Mutating a Minibinder Against a Pedobacter META Domain-Containing Protein

The target was a META domain-containing protein from Pedobacter, possibly a single domain of it.

Target sequence: MKTQFLATLVVIAAAFTACKKDNDQNPGDGAALPKGQYRLIEMHQLNAQGKDSATVEFPVSGLSLTFDQAKQTANVSGKPENIQLSGSYTVSDKDGLKDVKISTSKIAPGENDMKVVQFLELGQQFENKGRNVIIHTKDKGYLVFSMQK

Starting binder sequence: STFLDDFGEFKKKNEKKIKKKVKKARKIKSKKKKLKELEKIADWYMKEIKKLKEKHKKTLTLADVLFAAGFLHQLMPELDYEDIFDKLMEIFNQ

All structures here were computed, and every effect on binding is a prediction drawn from the modelled interface, not a measurement.

The first design made the mutation E82W in the starting binder, which served as the template. Glu82, on the binder's fourth helix, lay against the target's Lys106 and formed a salt bridge with it. The predicted effect was strongly negative, and the template stayed as it was. Tryptophan still touched Lys106, but the salt bridge was gone, and the binder's Tyr81 and Phe85 both lost their contact with that lysine. The binder's Leu66 picked up the target's Met114. The large ring probably crowded its neighbors away from Lys106, although this design alone could not separate added bulk from lost charge.

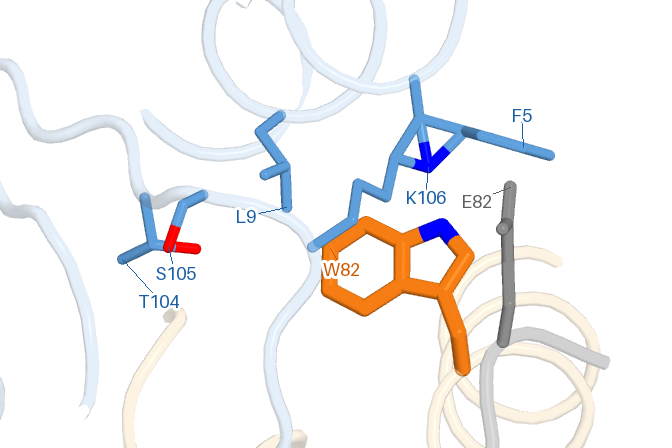
E82W beside the target's Thr104, Ser105 and Lys106, with the old binder laid onto the new pose, the old side chain in gray, the new one in orange and target residues in blue. These views use one predicted model apiece and draw its polar contacts as dashes; the text counts only contacts that most of the models share.

Next came G70H, on the binder's third helix, where Gly70 only grazed the target's Pro109. This design scored above the template and took its place. Histidine rested against both Pro109 and Met114 of the target, and the binder's Leu66 also gained contact with Met114. Glycine has no side chain, so the ring likely filled an empty space over these nonpolar residues. Replacing glycine may also have steadied the helix.

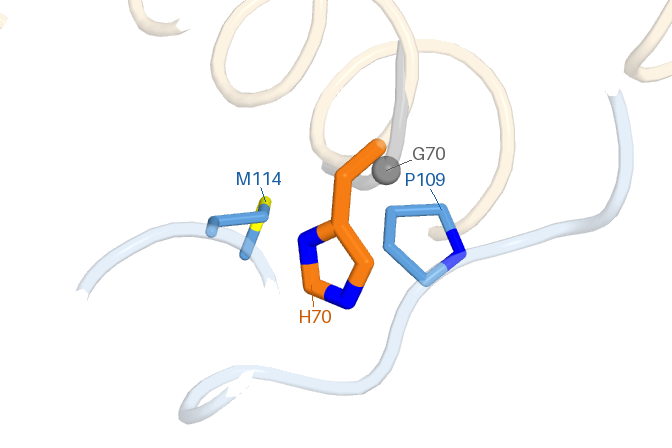
G70H with the target's Pro109 and Met114.

With His70 now in the template, L35I changed a leucine on the binder's second helix that had no lasting contact with the target. The predicted effect was neutral, and the mutation was not kept. Isoleucine stayed clear of the target too. Exchanging similar hydrophobic side chains away from the interface presumably changed little that the target could sense.

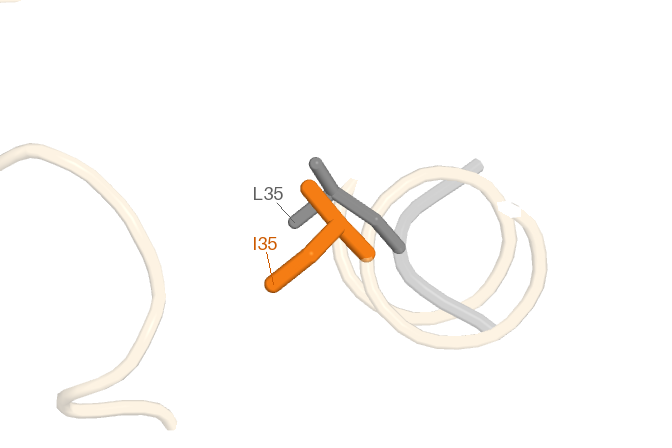
L35I, with no target residue near enough to be drawn.

H70V returned to the binder's His70, which lay against the target's Pro109 and Met114. The design scored about level with the template, so histidine remained. Valine reached the same residues. Elsewhere, the binder's Leu66 gained contact with Pro109, while its Thr61 lost a hydrogen bond to the target's Glu121 and its Phe67 lost touch with Gln118. Apparently covering this patch did not require histidine's ring or its polar nitrogens.

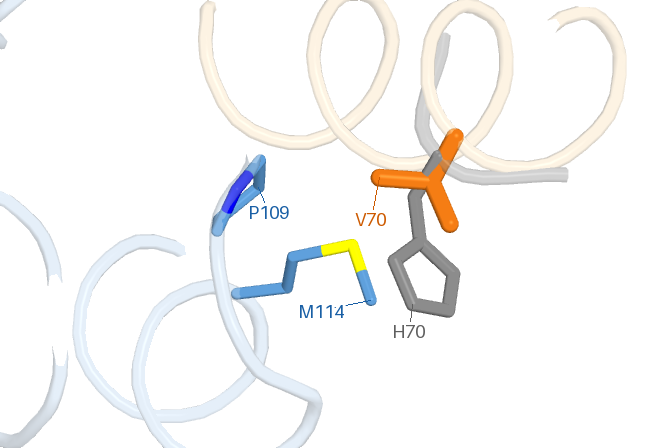
H70V with the target's Pro109 and Met114.

H70I put isoleucine in place of the same histidine over Pro109 and Met114. Here the predicted effect was negative, and His70 stayed. Isoleucine retained those contacts and added the target's Ala108, and the binder's Leu66 again reached Pro109. The contacts do not explain the decline. Valine is also hydrophobic and branched near the backbone, so neither property alone seems responsible; perhaps isoleucine's extra carbon fitted awkwardly.

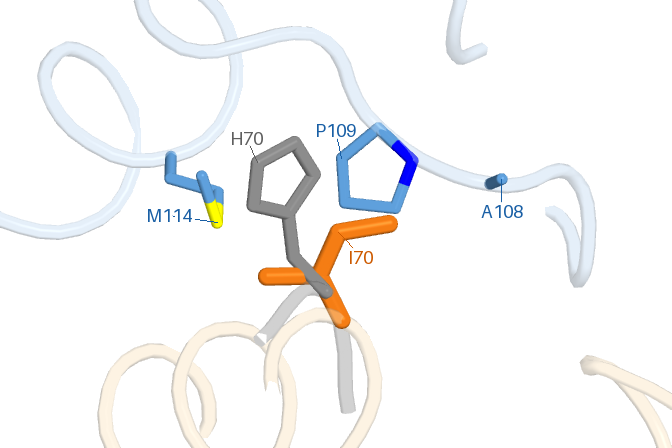
H70I with the target's Ala108, Pro109 and Met114.

A turn earlier on the third helix, L66A shortened a leucine that sat against Met114 and Val117 in a helix of the target. This design scored below the template and was set aside. Alanine still touched Met114 but fell short of Val117, and the binder's Phe67 lost its contact with Gln118. The likely cost was a gap in the hydrophobic packing, since a methyl group cannot cover the surface that leucine does.

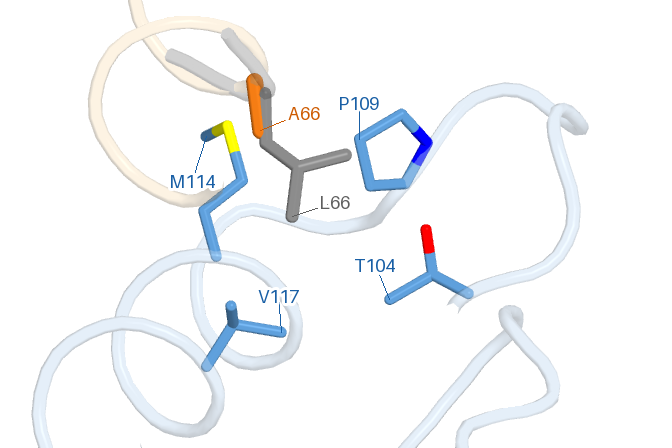
L66A with the target's Thr104, Pro109, Met114 and Val117.

On the fourth helix, F85Y added a hydroxyl to the binder's Phe85, whose ring lay along the target's Lys106. The predicted effect was positive, and this design, carrying G70H+F85Y, became the template. Tyrosine kept the contact with Lys106, while the binder's Asp86 stopped pressing against the lysine but retained its salt bridge. No new hydrogen bond appeared, so the contacts leave the gain unexplained. One possibility is that the hydroxyl suited a partly exposed position while the ring continued to support the lysine's long side chain.

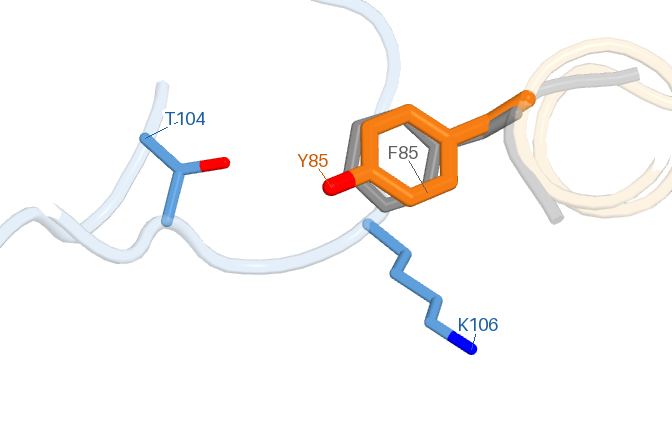
F85Y with the target's Thr104 and Lys106.

E82A then trimmed the binder's Glu82, which in this template touched the target's Lys106 without forming a salt bridge. The predicted effect was negligible, and glutamate was retained. Alanine still made contact with Lys106. The charge at position 82 therefore looked dispensable, at least in this template, which suggests that tryptophan's earlier penalty came mainly from its size.

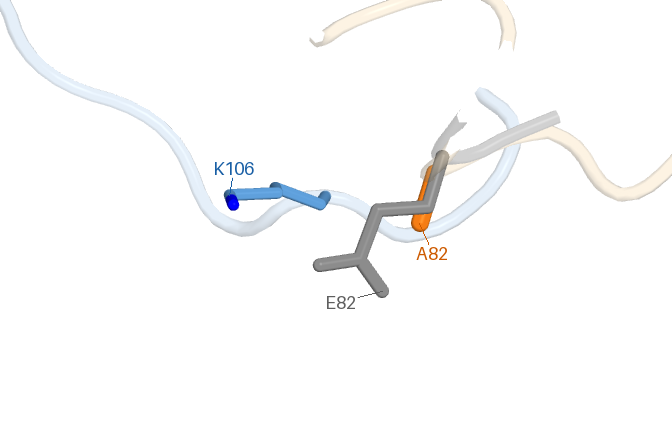
E82A with the target's Lys106.

Y81F removed the hydroxyl from the binder's Tyr81, which stretched along the target's loop of Lys106, Ile107, Ala108 and Pro109. The design scored much the same as the template, which kept its tyrosine. Phenylalanine touched that whole stretch of loop just as tyrosine had. The ring seemed to be doing the work here, with little help from the hydroxyl.

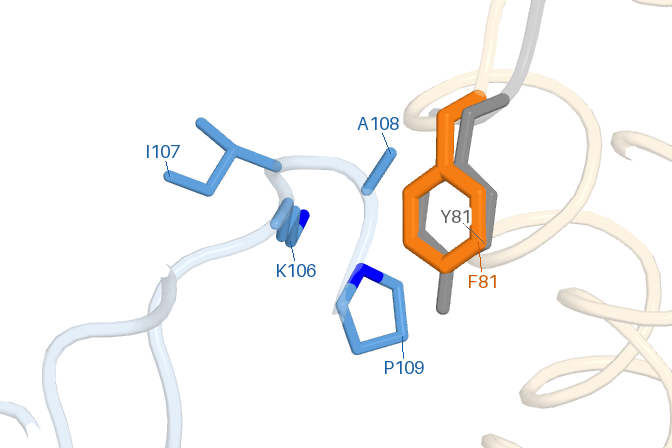
Y81F with the target's Lys106, Ile107, Ala108 and Pro109.

Near the start of the third helix, A63H enlarged the binder's Ala63. That alanine nestled against the target's Val117 and Gln118, and its backbone made a hydrogen bond to Glu121. The result scored below the template and was not carried forward. Histidine kept the backbone bond and the contact with Gln118, but touched Met114 instead of Val117. The binder's Thr61 lost its hydrogen bond to Glu121, and its Phe67 lost Met114. The two helices probably approached too closely here to admit a ring without disturbing the surrounding contacts.

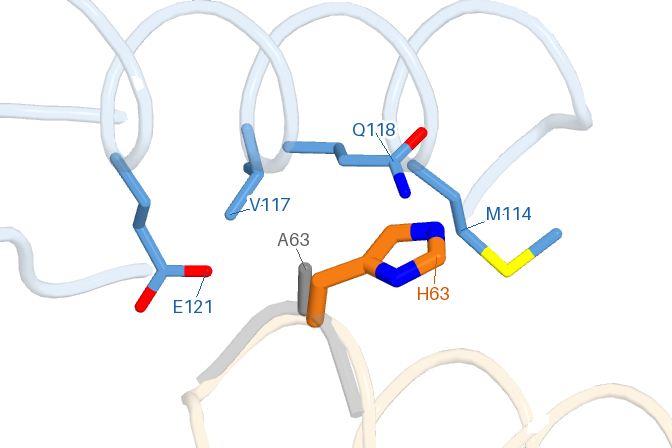
A63H with the target's Met114, Val117, Gln118 and Glu121.

Next door, L62G removed the side chain of the binder's Leu62, which touched the target's Ile102 and Val117 while its backbone bonded to Glu121. Its predicted effect was negative, leaving the template unchanged. Glycine gave up those interactions and formed a backbone-to-backbone hydrogen bond with Ile102. The binder's Ala63 traded Val117 and Gln118 for Ile102, its Thr61 no longer rested on Glu121, and its Leu4 met the target's Leu122. The binder's Asp64 also came close to Glu121, bringing negative charges together. Leucine had likely anchored this end of the helix between a strand and a helix of the target, and without it the binder settled differently.

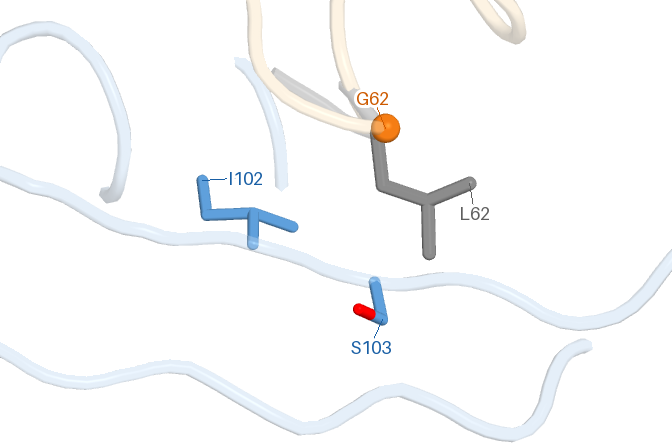
L62G with the target's Ile102 and Ser103, the old binder laid onto the new pose.

D86E lengthened the binder's Asp86, the fourth-helix residue that held a salt bridge with the target's Lys106. This design scored on a par with the template, and aspartate stayed. Glutamate preserved the bridge and also lay against the lysine. Either acid could evidently reach the flexible lysine, and the added contact brought no clear predicted benefit.

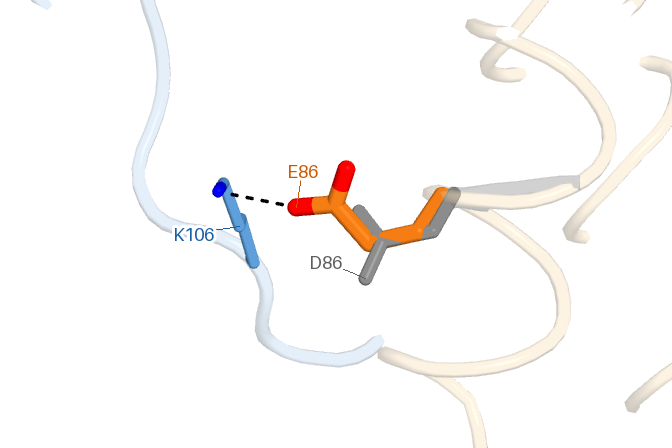
D86E with the target's Lys106.

H73W placed a larger ring on the third helix, where the binder's His73 just brushed the target's Ala108. The predicted effect was neutral, so it was not adopted. Tryptophan made fuller contact with Ala108. This position probably lay at the rim of the interface, with room for bulk but little to gain from covering a small alanine.

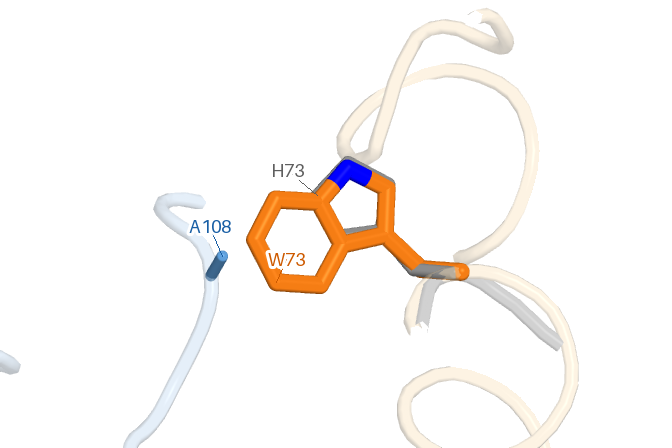
H73W with the target's Ala108, the old binder laid onto the new pose.

Y81E put an acid in place of the binder's Tyr81, the ring spanning the target's loop from Lys106 to Pro109. The design scored far below the template and was dropped. Glutamate touched Ala108 and made a hydrogen bond to its backbone, but lost Lys106, Ile107 and Pro109. Elsewhere, the binder's Leu66 reached Pro109, its His73 met Ala108, and its Tyr85 bonded to Thr104, none of which made up the loss. Since phenylalanine had been tolerated, the likely cause was replacing a broad aromatic surface with a charge that is costly to shield from water.

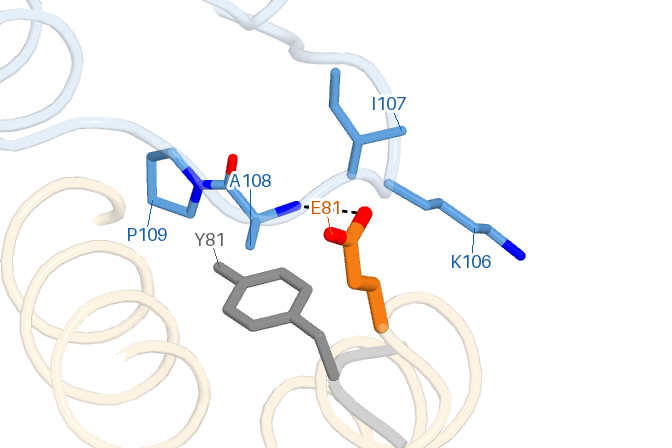
Y81E with the target's Lys106, Ile107, Ala108 and Pro109.

L66K introduced a positive charge at the binder's Leu66, which lay against the target's Met114 and Val117. The predicted effect was strongly negative, and leucine remained. Lysine kept Met114 but lost Val117, instead touching the target's Thr104 and forming a hydrogen bond with it. Like alanine, it left Val117 without this partner, and its larger penalty may reflect a charged group in largely nonpolar surroundings.

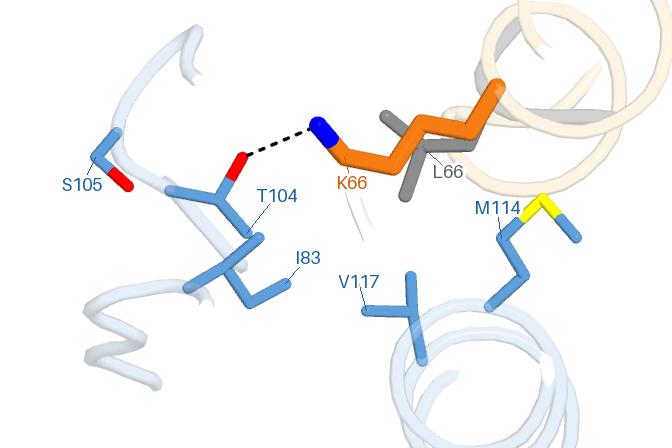
L66K with the target's Ile83, Thr104, Ser105, Met114 and Val117.

The best design overall carried G70H+F85Y. It scored far above the starting binder, and its interface was predicted with confidence.

Final binder sequence: STFLDDFGEFKKKNEKKIKKKVKKARKIKSKKKKLKELEKIADWYMKEIKKLKEKHKKTLTLADVLFAAHFLHQLMPELDYEDIYDKLMEIFNQ

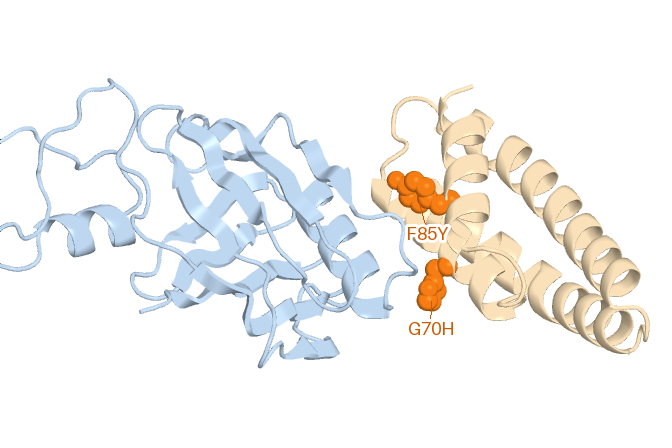
The whole final complex, with the target in pale blue, the binder in pale orange and the side chains that differ from the start as orange spheres.

For this target, the predictions favored a binder that covered two neighboring patches. Against the target's Ile102, Met114 and Val117, they favored hydrophobic leucines at binder positions 62 and 66, with a small alanine at 63. Around these, Phe67 met the target's Met114 and Gln118, while Thr61 and the backbone of residues 62 and 63 made hydrogen bonds to Glu121. Position 70 did better with histidine than with glycine or isoleucine, and about equally well with valine.

Along the target's loop from Lys106 to Pro109, the predictions favored an aromatic ring at binder position 81, tyrosine over phenylalanine at 85, and glutamate or alanine at 82. Either acid at 86 supplied a salt bridge to Lys106. They argued against shrinking Leu62 or Leu66, placing a large ring at 63 or 82, and introducing charge at 66 or 81, where a new hydrogen bond did not repay the lost packing.